Mutating a nanobody against OmpA/MotB from Marinobacter

A surface that mixes exposed leucines with arginines poses an awkward chemical problem. Hydrocarbon side chains favor being shielded from water, whereas charged groups are costly to bury unless they find polar partners. The target here, OmpA/MotB from Marinobacter sp. ELB17, presented such a mixture across a set of helices and loops.

The target sequence, which may be one domain of the protein, was: MLADALKSFPDHLISIQGHSDSRSIAPALQSLYPTNWELSASRAASAVRVLREAGIDPSRMQAVGFADARPLVKEIDTVSRRKNRRIEVLLYPSQFKIKAYRPGGREPAR

The binder was a nanobody, a single antibody domain with three binding loops (CDR1 to CDR3), and it started as: EVQLVESGGGLVQAGGSLRLSCVASGIDYDLDAMAWYRQPPGNERDWVATILYDKTSYADSVKGRFTVSRDNAKNTLYLQMNSLEPEDTATYYCWDYFEDIWGQGTLVTVSS

Here is the predicted structure of the unmutated complex.
């Protein structure tokens, strides 16, 4: 279960990244989400809420939408569009944040 | 792929209530972006309600009387219809936005 795996790495930050296919938002949905930016950000936010309910510390998570700007595959049919409609989860150690303190030297790049 | 089957339609008197169901089946489905439409006899399909992640919206004609919801554990979209009027008589369809598929429809007849 994804939540159980994420709990095993409590010192990692979690970026939950939503992606859409390239279709314009249908009129029936436009009053709620005008563009794929809102749609993809909301996809990511929905995943965050599921993980929070499963016990993941919300301070570890961020939700990011990319709209259709980063397709995984060229869209030629329903299957390829489904591949682009996705969540990606990036897990990275919190020590990869560049330490802001400067004791007299530079922090290593990570 | 995803297939949608509506049920729960029937004959009901004006002022009554009815709950429609739309059961989704398929390998890689979700109910995150769904809508209800209706087609009155001899007319075009009209939008009724949308559920998109945690947000819902409704046509003015049904606002306050109809509620769209879903139960992901049962792969089912619902439309709760209260205070039904004869003008609500139609075949009701569910629609999956991401897959662009429709159900076969379920007939609702509201008698006075």
């Amino acid at each position: 279960m994804l939540a159980d795996a994420l709990k095993s790495f409590p010192d990692h930050l979690i970026s939950i990244q939503g992606h859409s296919d390239s279709r314009s938002i249908a009129p029936a949905l436009q009053s709620l989400y005008p563009t794929n930016w809102e749609l993809s950000a909301s996809r990511a936010a929905s995943a965050v809420r599921v993980l929070r309910e499963a016990g993941i510390d919300p301070s570890r998570m961020q939700a990011v939408g990319f709209a259709d700007a980063r397709p995984l595959v060229k869209e030629i049919d329903t299957v390829s569009r489904r591949k682009n409609r996705r969540i990606e989860v990036l897990l990275y150690p919190s020590q990869f944040k560049i330490k802001a303190y400067r004791p007299g030297g530079r922090e290593p790049a990570r | 792929e995803v297939q949608l089957v509506e049920s729960g339609g029937g004959l009901v008197q004006a002022g009554g209530s009815l709950r429609l169901s739309c059961v989704a089946s398929g390998i890689d489905y979700d109910l995150d972006a769904m809508a209800w439409y209706r087609q009155p006899p001899g007319n075009e399909r009209d939008w009724v309600a949308t559920i998109l992640y945690d947000k819902t919206s409704y046509a003015d004609s049904v606002k306050g009387r109809f509620t769209v919801s879903r139960d992901n554990a049962k792969n089912t979209l619902y439309l709760q219809m209260n205070s039904l009027e004869p003008e609500d008589t139609a075949t009701y369809y569910c629609w999956d936005y991401f897959e662009d598929i429709w159900g076969q429809g379920t007939l609702v007849t509201v008698s006075s």

Residues are numbered sequentially along each chain, without an antibody numbering scheme. All structures and binding effects described here were computed, and none was measured. Each mutant was made from, and compared with, the best design so far, called the baseline.

Once Ser57→Leu was introduced, the nanobody became a far weaker binder in the prediction. This CDR2 serine had rested against target Leu32. Pairing two leucines is chemically reasonable, but the mutant had no reliable bound pose, perhaps because the branched side chain needed more room than was available.

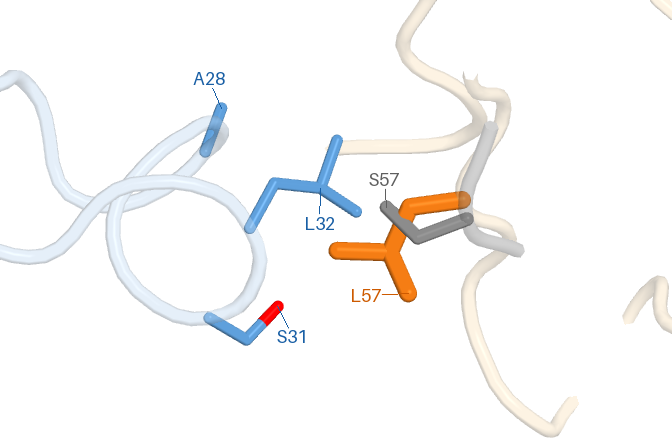
Ser57→Leu is shown near target Ala28, Ser31 and Leu32, with the old side chain gray, the new one orange and target residues blue. Each close-up shows one of several predicted models, with close polar atoms joined by dashes; the description keeps to bonds found in a majority of the models.

Carrying Ser57→Tyr, the modelled complex appeared much less stable than the baseline. Tyrosine retains a hydroxyl but holds it at the end of a large ring. The nanobody could not be placed with confidence, suggesting that a hydroxyl alone could not reproduce serine's fit beside target Leu32.

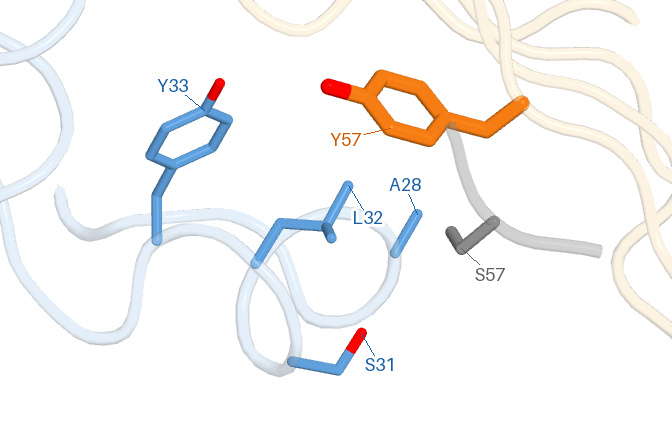
Ser57→Tyr is shown with target Ala28, Ser31, Leu32 and Tyr33.

Tyr29→Ile, in CDR1, was flagged for a possible loss of affinity. Neither side chain made steady contact with the target, so the effect was probably indirect. Binder Ala33 gained contact with target Leu29, and binder Leu52 gained a backbone hydrogen bond to target Tyr33. However, Leu52 left target Leu32, and binder Tyr53 lost its packing against target Tyr33 and Leu39.

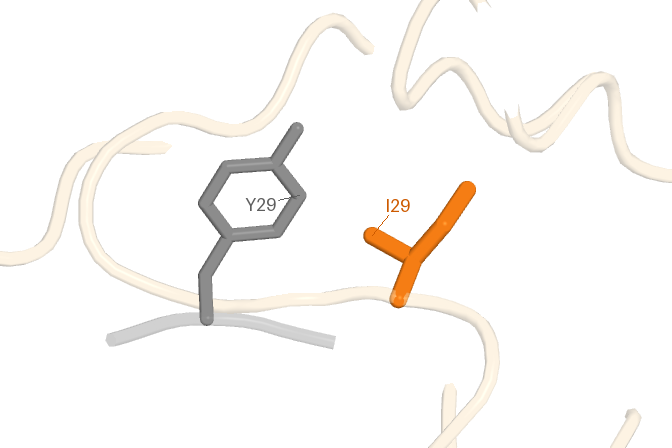
Tyr29→Ile is shown with the old binder laid onto the new pose and no target residue close enough to draw.

For this binder, Ala33→Thr greatly hindered predicted binding. The CDR1 alanine had only grazed target Leu29, and with threonine no dependable pose emerged. Threonine branches close to the backbone and adds a polar group, either of which might have been hard to accommodate there.

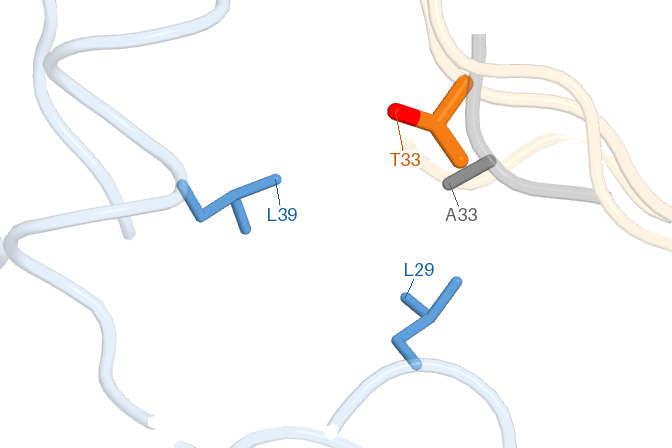
Ala33→Thr is shown with target Leu29 and Leu39.

With Ser57→Ala and Phe98→Trp in place, the nanobody was expected to bind far worse. Ser57 had touched target Leu32, while Phe98, in CDR3, had packed against target Leu39 and Arg85 and used its backbone to hydrogen-bond with Arg23 and Arg85. The mutant gave no trustworthy pose, and this pairing could not show which mutation was responsible.

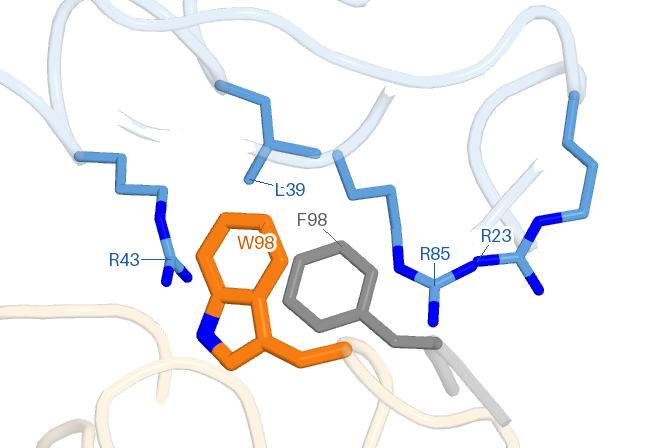
Phe98→Trp is shown with target Arg23, Leu39, Arg43 and Arg85.

Under Tyr53→Phe, the computed interface became weaker. The CDR2 ring still lay against target Tyr33, Leu39, Ser42 and Arg43, but removing its hydroxyl removed the hydrogen bond to Arg43. Because the packing survived, the comparison suggested that a polar group was useful at this position.

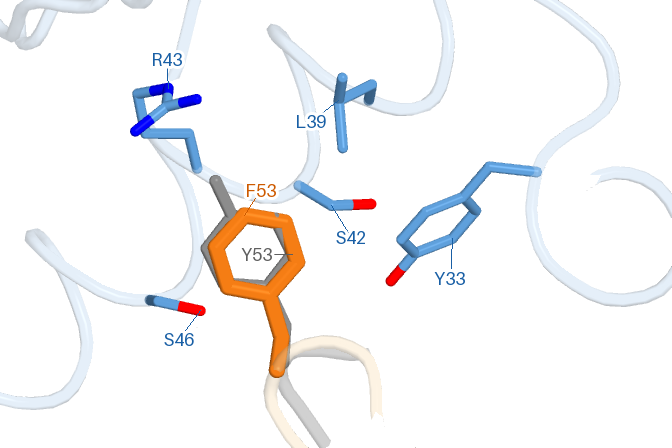
Tyr53→Phe is shown with target Tyr33, Leu39, Ser42, Arg43 and Ser46.

Once Thr50→Asp was introduced, predicted binding became far weaker. This CDR2 threonine had done two jobs, hydrogen-bonding to the backbone of target Ala28 and packing against target Leu29 and Leu32. No convincing pose remained with aspartate, which lacks the methyl group and would probably pay heavily for burying its charge beside leucines.

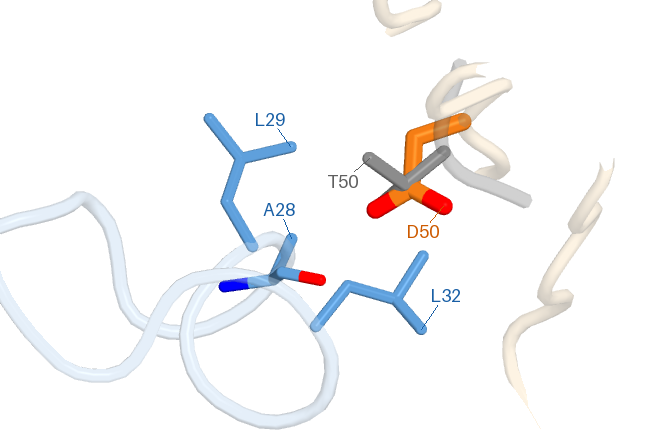
Thr50→Asp is shown with target Ala28, Leu29 and Leu32.

Carrying Tyr53→Glu, the modelled complex appeared more stable than the baseline. Glutamate gave up the ring's packing against target Tyr33 and Leu39 but stayed against Ser42 and Arg43. It hydrogen-bonded to target Tyr33, Ser42 and Ser46 and to the backbone of Arg43, while binder Phe98 gained contact with that arginine. A carboxylate is a good acceptor for clustered hydroxyls, which may explain the gain. This mutant replaced the starting design as the baseline.

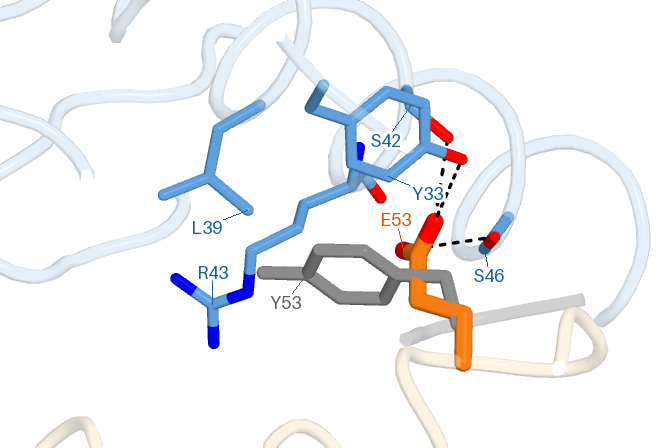
Tyr53→Glu is shown with target Tyr33, Leu39, Ser42, Arg43 and Ser46.

Leu52→Ala, in CDR2, was flagged for a possible gain in affinity. Leucine had touched target Leu29, Leu32 and Tyr33, whereas alanine reached only Tyr33, and binder Lys55 lost its own contact with that tyrosine. These losses did not explain the improvement, although a smaller side chain may have relieved crowding. Ala52 was carried forward alongside Glu53.

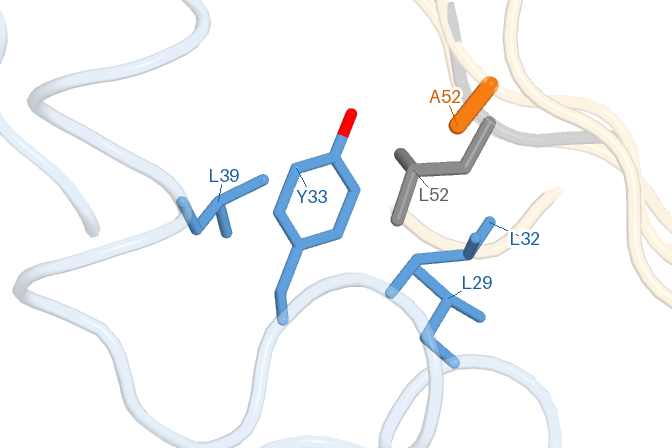
Leu52→Ala is shown with target Leu29, Leu32, Tyr33 and Leu39.

For this binder, Leu31→Tyr together with Trp95→Leu hindered predicted binding. Leu31, in CDR1, had brushed target Arg43, Ser46 and Ile87, and Trp95, in CDR3, had covered target Ala26 and Leu29. Neither replacement made steady contact. Among other shifts, binder Asp32 gained a salt bridge to target Arg43, while binder Tyr97 lost its backbone hydrogen bond to target Arg23. Losing the broad tryptophan ring was a plausible cost, but its effect was not isolated.

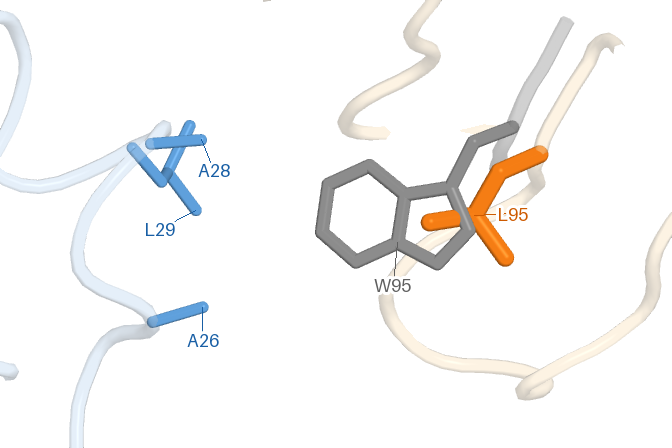
Trp95→Leu is shown with target Ala26, Ala28 and Leu29.

With Phe98→Trp as the only new mutation, the nanobody was expected to bind far worse. Tryptophan still lay against target Arg43 and Arg85, but lost the packing with Leu39 and the backbone hydrogen bonds to Arg23 and Arg85. A new hydrogen bond from binder Ser57 to target Ser31 did not compensate. The larger ring probably displaced the loop, which is how a side-chain mutation can break bonds made by the backbone.

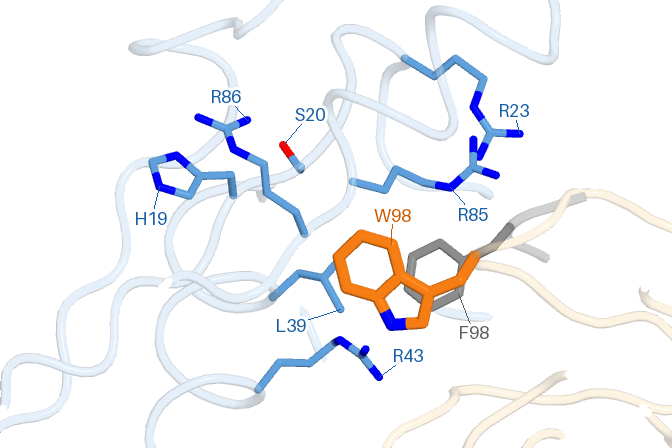
Phe98→Trp is shown with target residues including Arg23, Leu39, Arg43 and Arg85.

Under Lys55→Glu, the computed interface became weaker. Both versions of this CDR2 residue touched target Leu32. Elsewhere, binder Asp30, Leu31 and Ser57 gained contacts, while binder Trp95 lost target Ala26, so the contacts gave no clear explanation. Although the site was rich in arginine, the added carboxylate found no salt bridge.

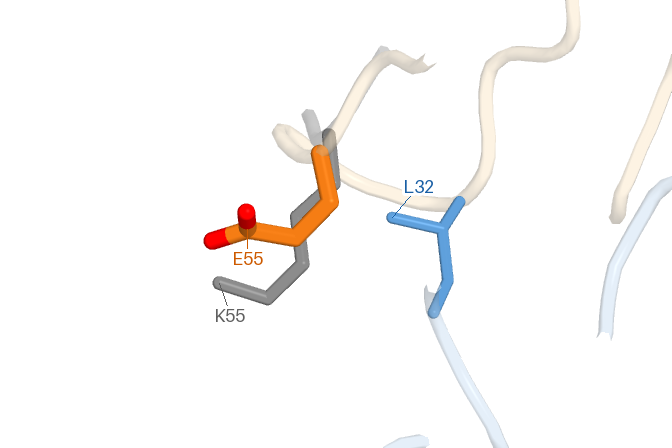
Lys55→Glu is shown with target Leu32.

Once Ser57→Phe was introduced, the nanobody became a much weaker binder in the model. In this baseline the serine only skimmed target Ala28, Ser31 and Leu32, yet replacing it left no reliable pose. Together with the leucine and tyrosine mutants, this pointed to a limit on side-chain size.

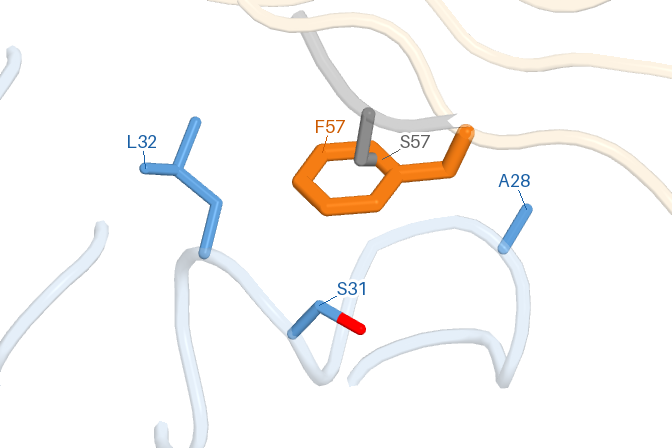
Ser57→Phe is shown with target Ala28, Ser31 and Leu32.

Carrying Asp30→Glu, the modelled complex appeared about as stable as the baseline. The mutation lengthened a CDR1 side chain without changing its charge, and neither version steadily contacted the target. Binder Asp54 gained a salt bridge to target Arg49 without evident benefit, and the mutation was not kept.

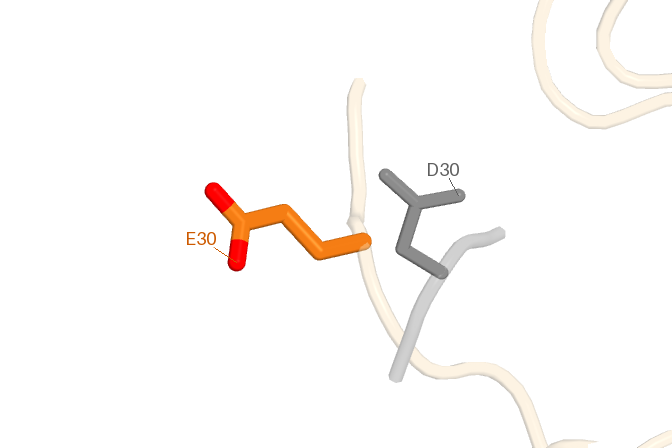
Asp30→Glu is shown with no target residue close enough to draw.

Glu99→Gln was flagged for a large predicted loss of affinity. This CDR3 glutamate had formed salt bridges with target Arg82 and Arg85, whereas glutamine hardly reached either. The two side chains are nearly the same size, so charge was the likely cause. The disturbance also spread: despite new contacts by binder Leu31 and Ser57, binder Thr50 left target Leu29, and binder Glu53 lost its hydrogen bond to target Tyr33.

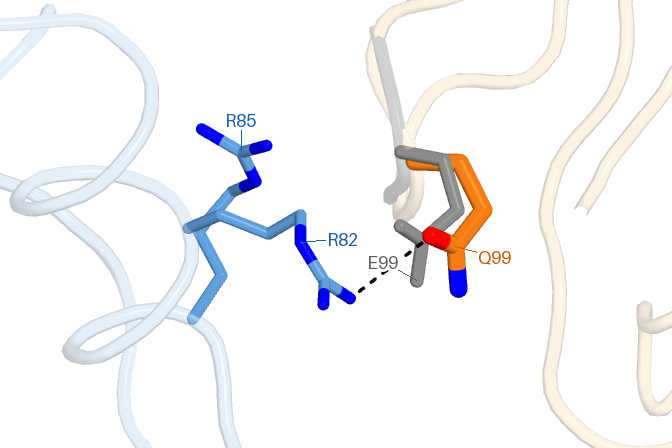
Glu99→Gln is shown with target Arg82 and Arg85, with the old binder laid onto the new pose.

For this binder, Asp54→Asn was roughly neutral for predicted binding. This mutation also exchanged an acid for its amide, but the CDR2 residue made only glancing contact with target Arg49 before and after. A charge so loosely engaged apparently contributed little, and the baseline kept Asp54.

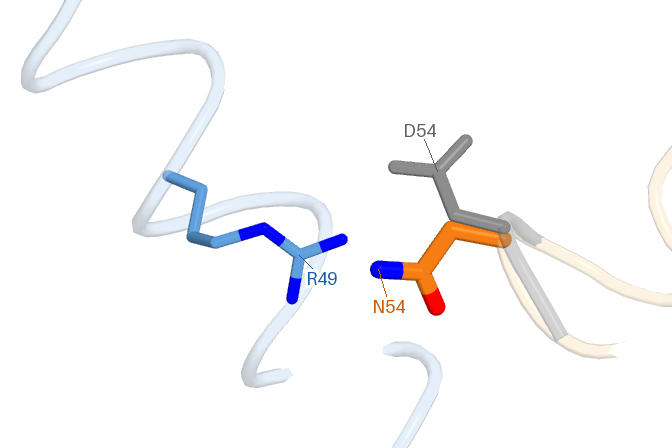
Asp54→Asn is shown with target Arg49.

With Asp32→Ser and Glu53→Tyr in place, the nanobody was expected to bind better. Position 32, in CDR1, had no steady target contact in either form. The restored tyrosine traded glutamate's hydrogen bonds for packing across target Tyr33, Leu39, Ser42, Arg43 and Ser46. Target Tyr33 also gained a hydrogen bond with the backbone of binder Ala52 and contact with binder Lys55. Glutamate had been preferred beside Leu52, so the ring may have fitted better beside alanine, or Ser32 may have helped indirectly. Neither mutation was tested alone on this baseline, and both were carried forward.

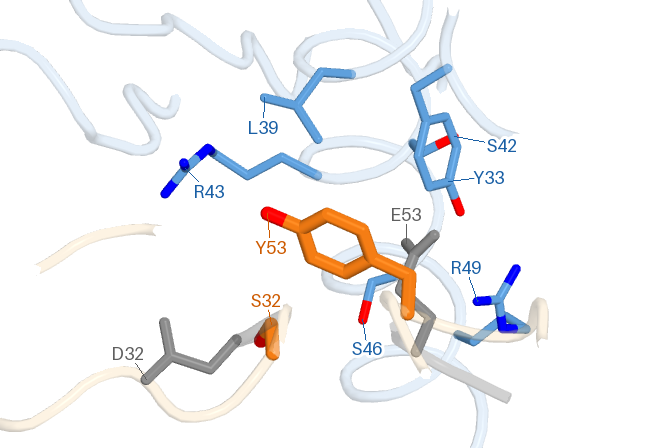
Glu53→Tyr and Asp32→Ser are shown with target Tyr33, Leu39, Ser42, Arg43, Ser46 and Arg49.

Under Ala52→Met, the computed interface became far weaker. Methionine kept alanine's packing and backbone hydrogen bond with target Tyr33 and additionally reached Leu29 and Leu39. However, binder Tyr97 lost its backbone hydrogen bond to target Arg23. As with leucine here, extra bulk may have added local contacts at the expense of the overall fit.

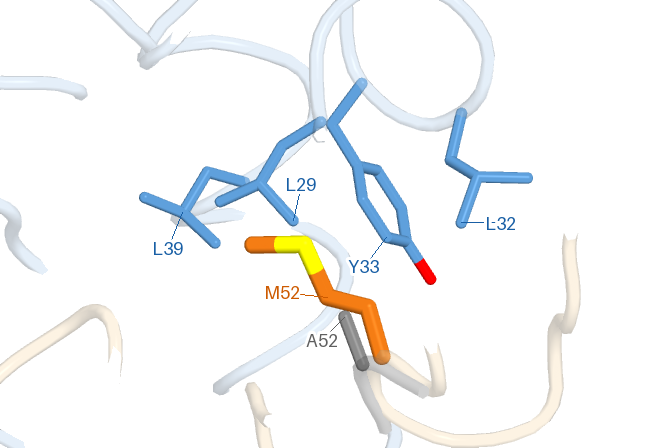
Ala52→Met is shown with target Leu29, Leu32, Tyr33 and Leu39.

The best design overall differed from the start by Asp32→Ser and Leu52→Ala, since position 53 had returned to tyrosine. It was predicted to bind far better than the starting nanobody, with a confidently modelled interface.

Its sequence was: EVQLVESGGGLVQAGGSLRLSCVASGIDYDLSAMAWYRQPPGNERDWVATIAYDKTSYADSVKGRFTVSRDNAKNTLYLQMNSLEPEDTATYYCWDYFEDIWGQGTLVTVSS

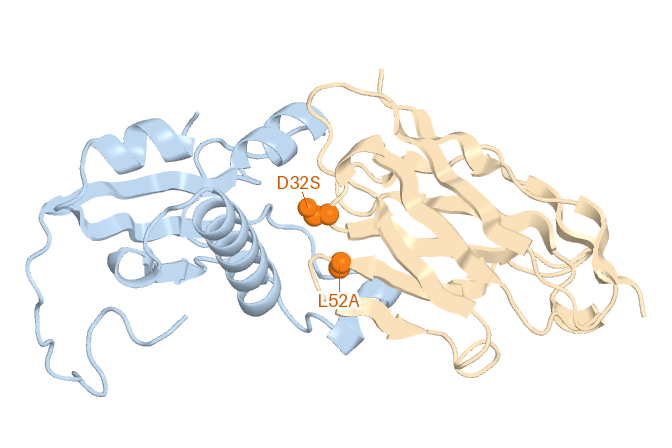
The whole final complex is shown with the target pale blue, the binder pale orange and the side chains that differ from the start as orange spheres.

Against this target, the predictions favored a CDR3 that combined aromatic packing with a well-placed negative charge. Binder Glu99 paired with target Arg82 and Arg85, and Phe98 fitted against target Leu39, Arg43 and Arg85 while its backbone bonded to Arg23 and Arg85. Binder Trp95 and Tyr97 covered target Ala26 and Leu29, and framework Trp47 met target Ala28, although none of these was mutated alone. Binder Asp30 formed a salt bridge with target Arg43 in the final model, but its value there was untested.

In CDR2, the predictions favored threonine at 50, small residues at 52 and 57, and lysine over glutamate at 55. Position 53 suited a side chain with a polar tip, either glutamate or, alongside Ala52 and Ser32, tyrosine. The binder changes to avoid were bulk at 52 or 57, threonine at 33, isoleucine at 29, aspartate at 50, tryptophan at 98 and loss of the charge at 99. Added bulk or negative charge was no guarantee of better predicted binding, which seemed to depend on room for each side chain and a partner for each buried polar group.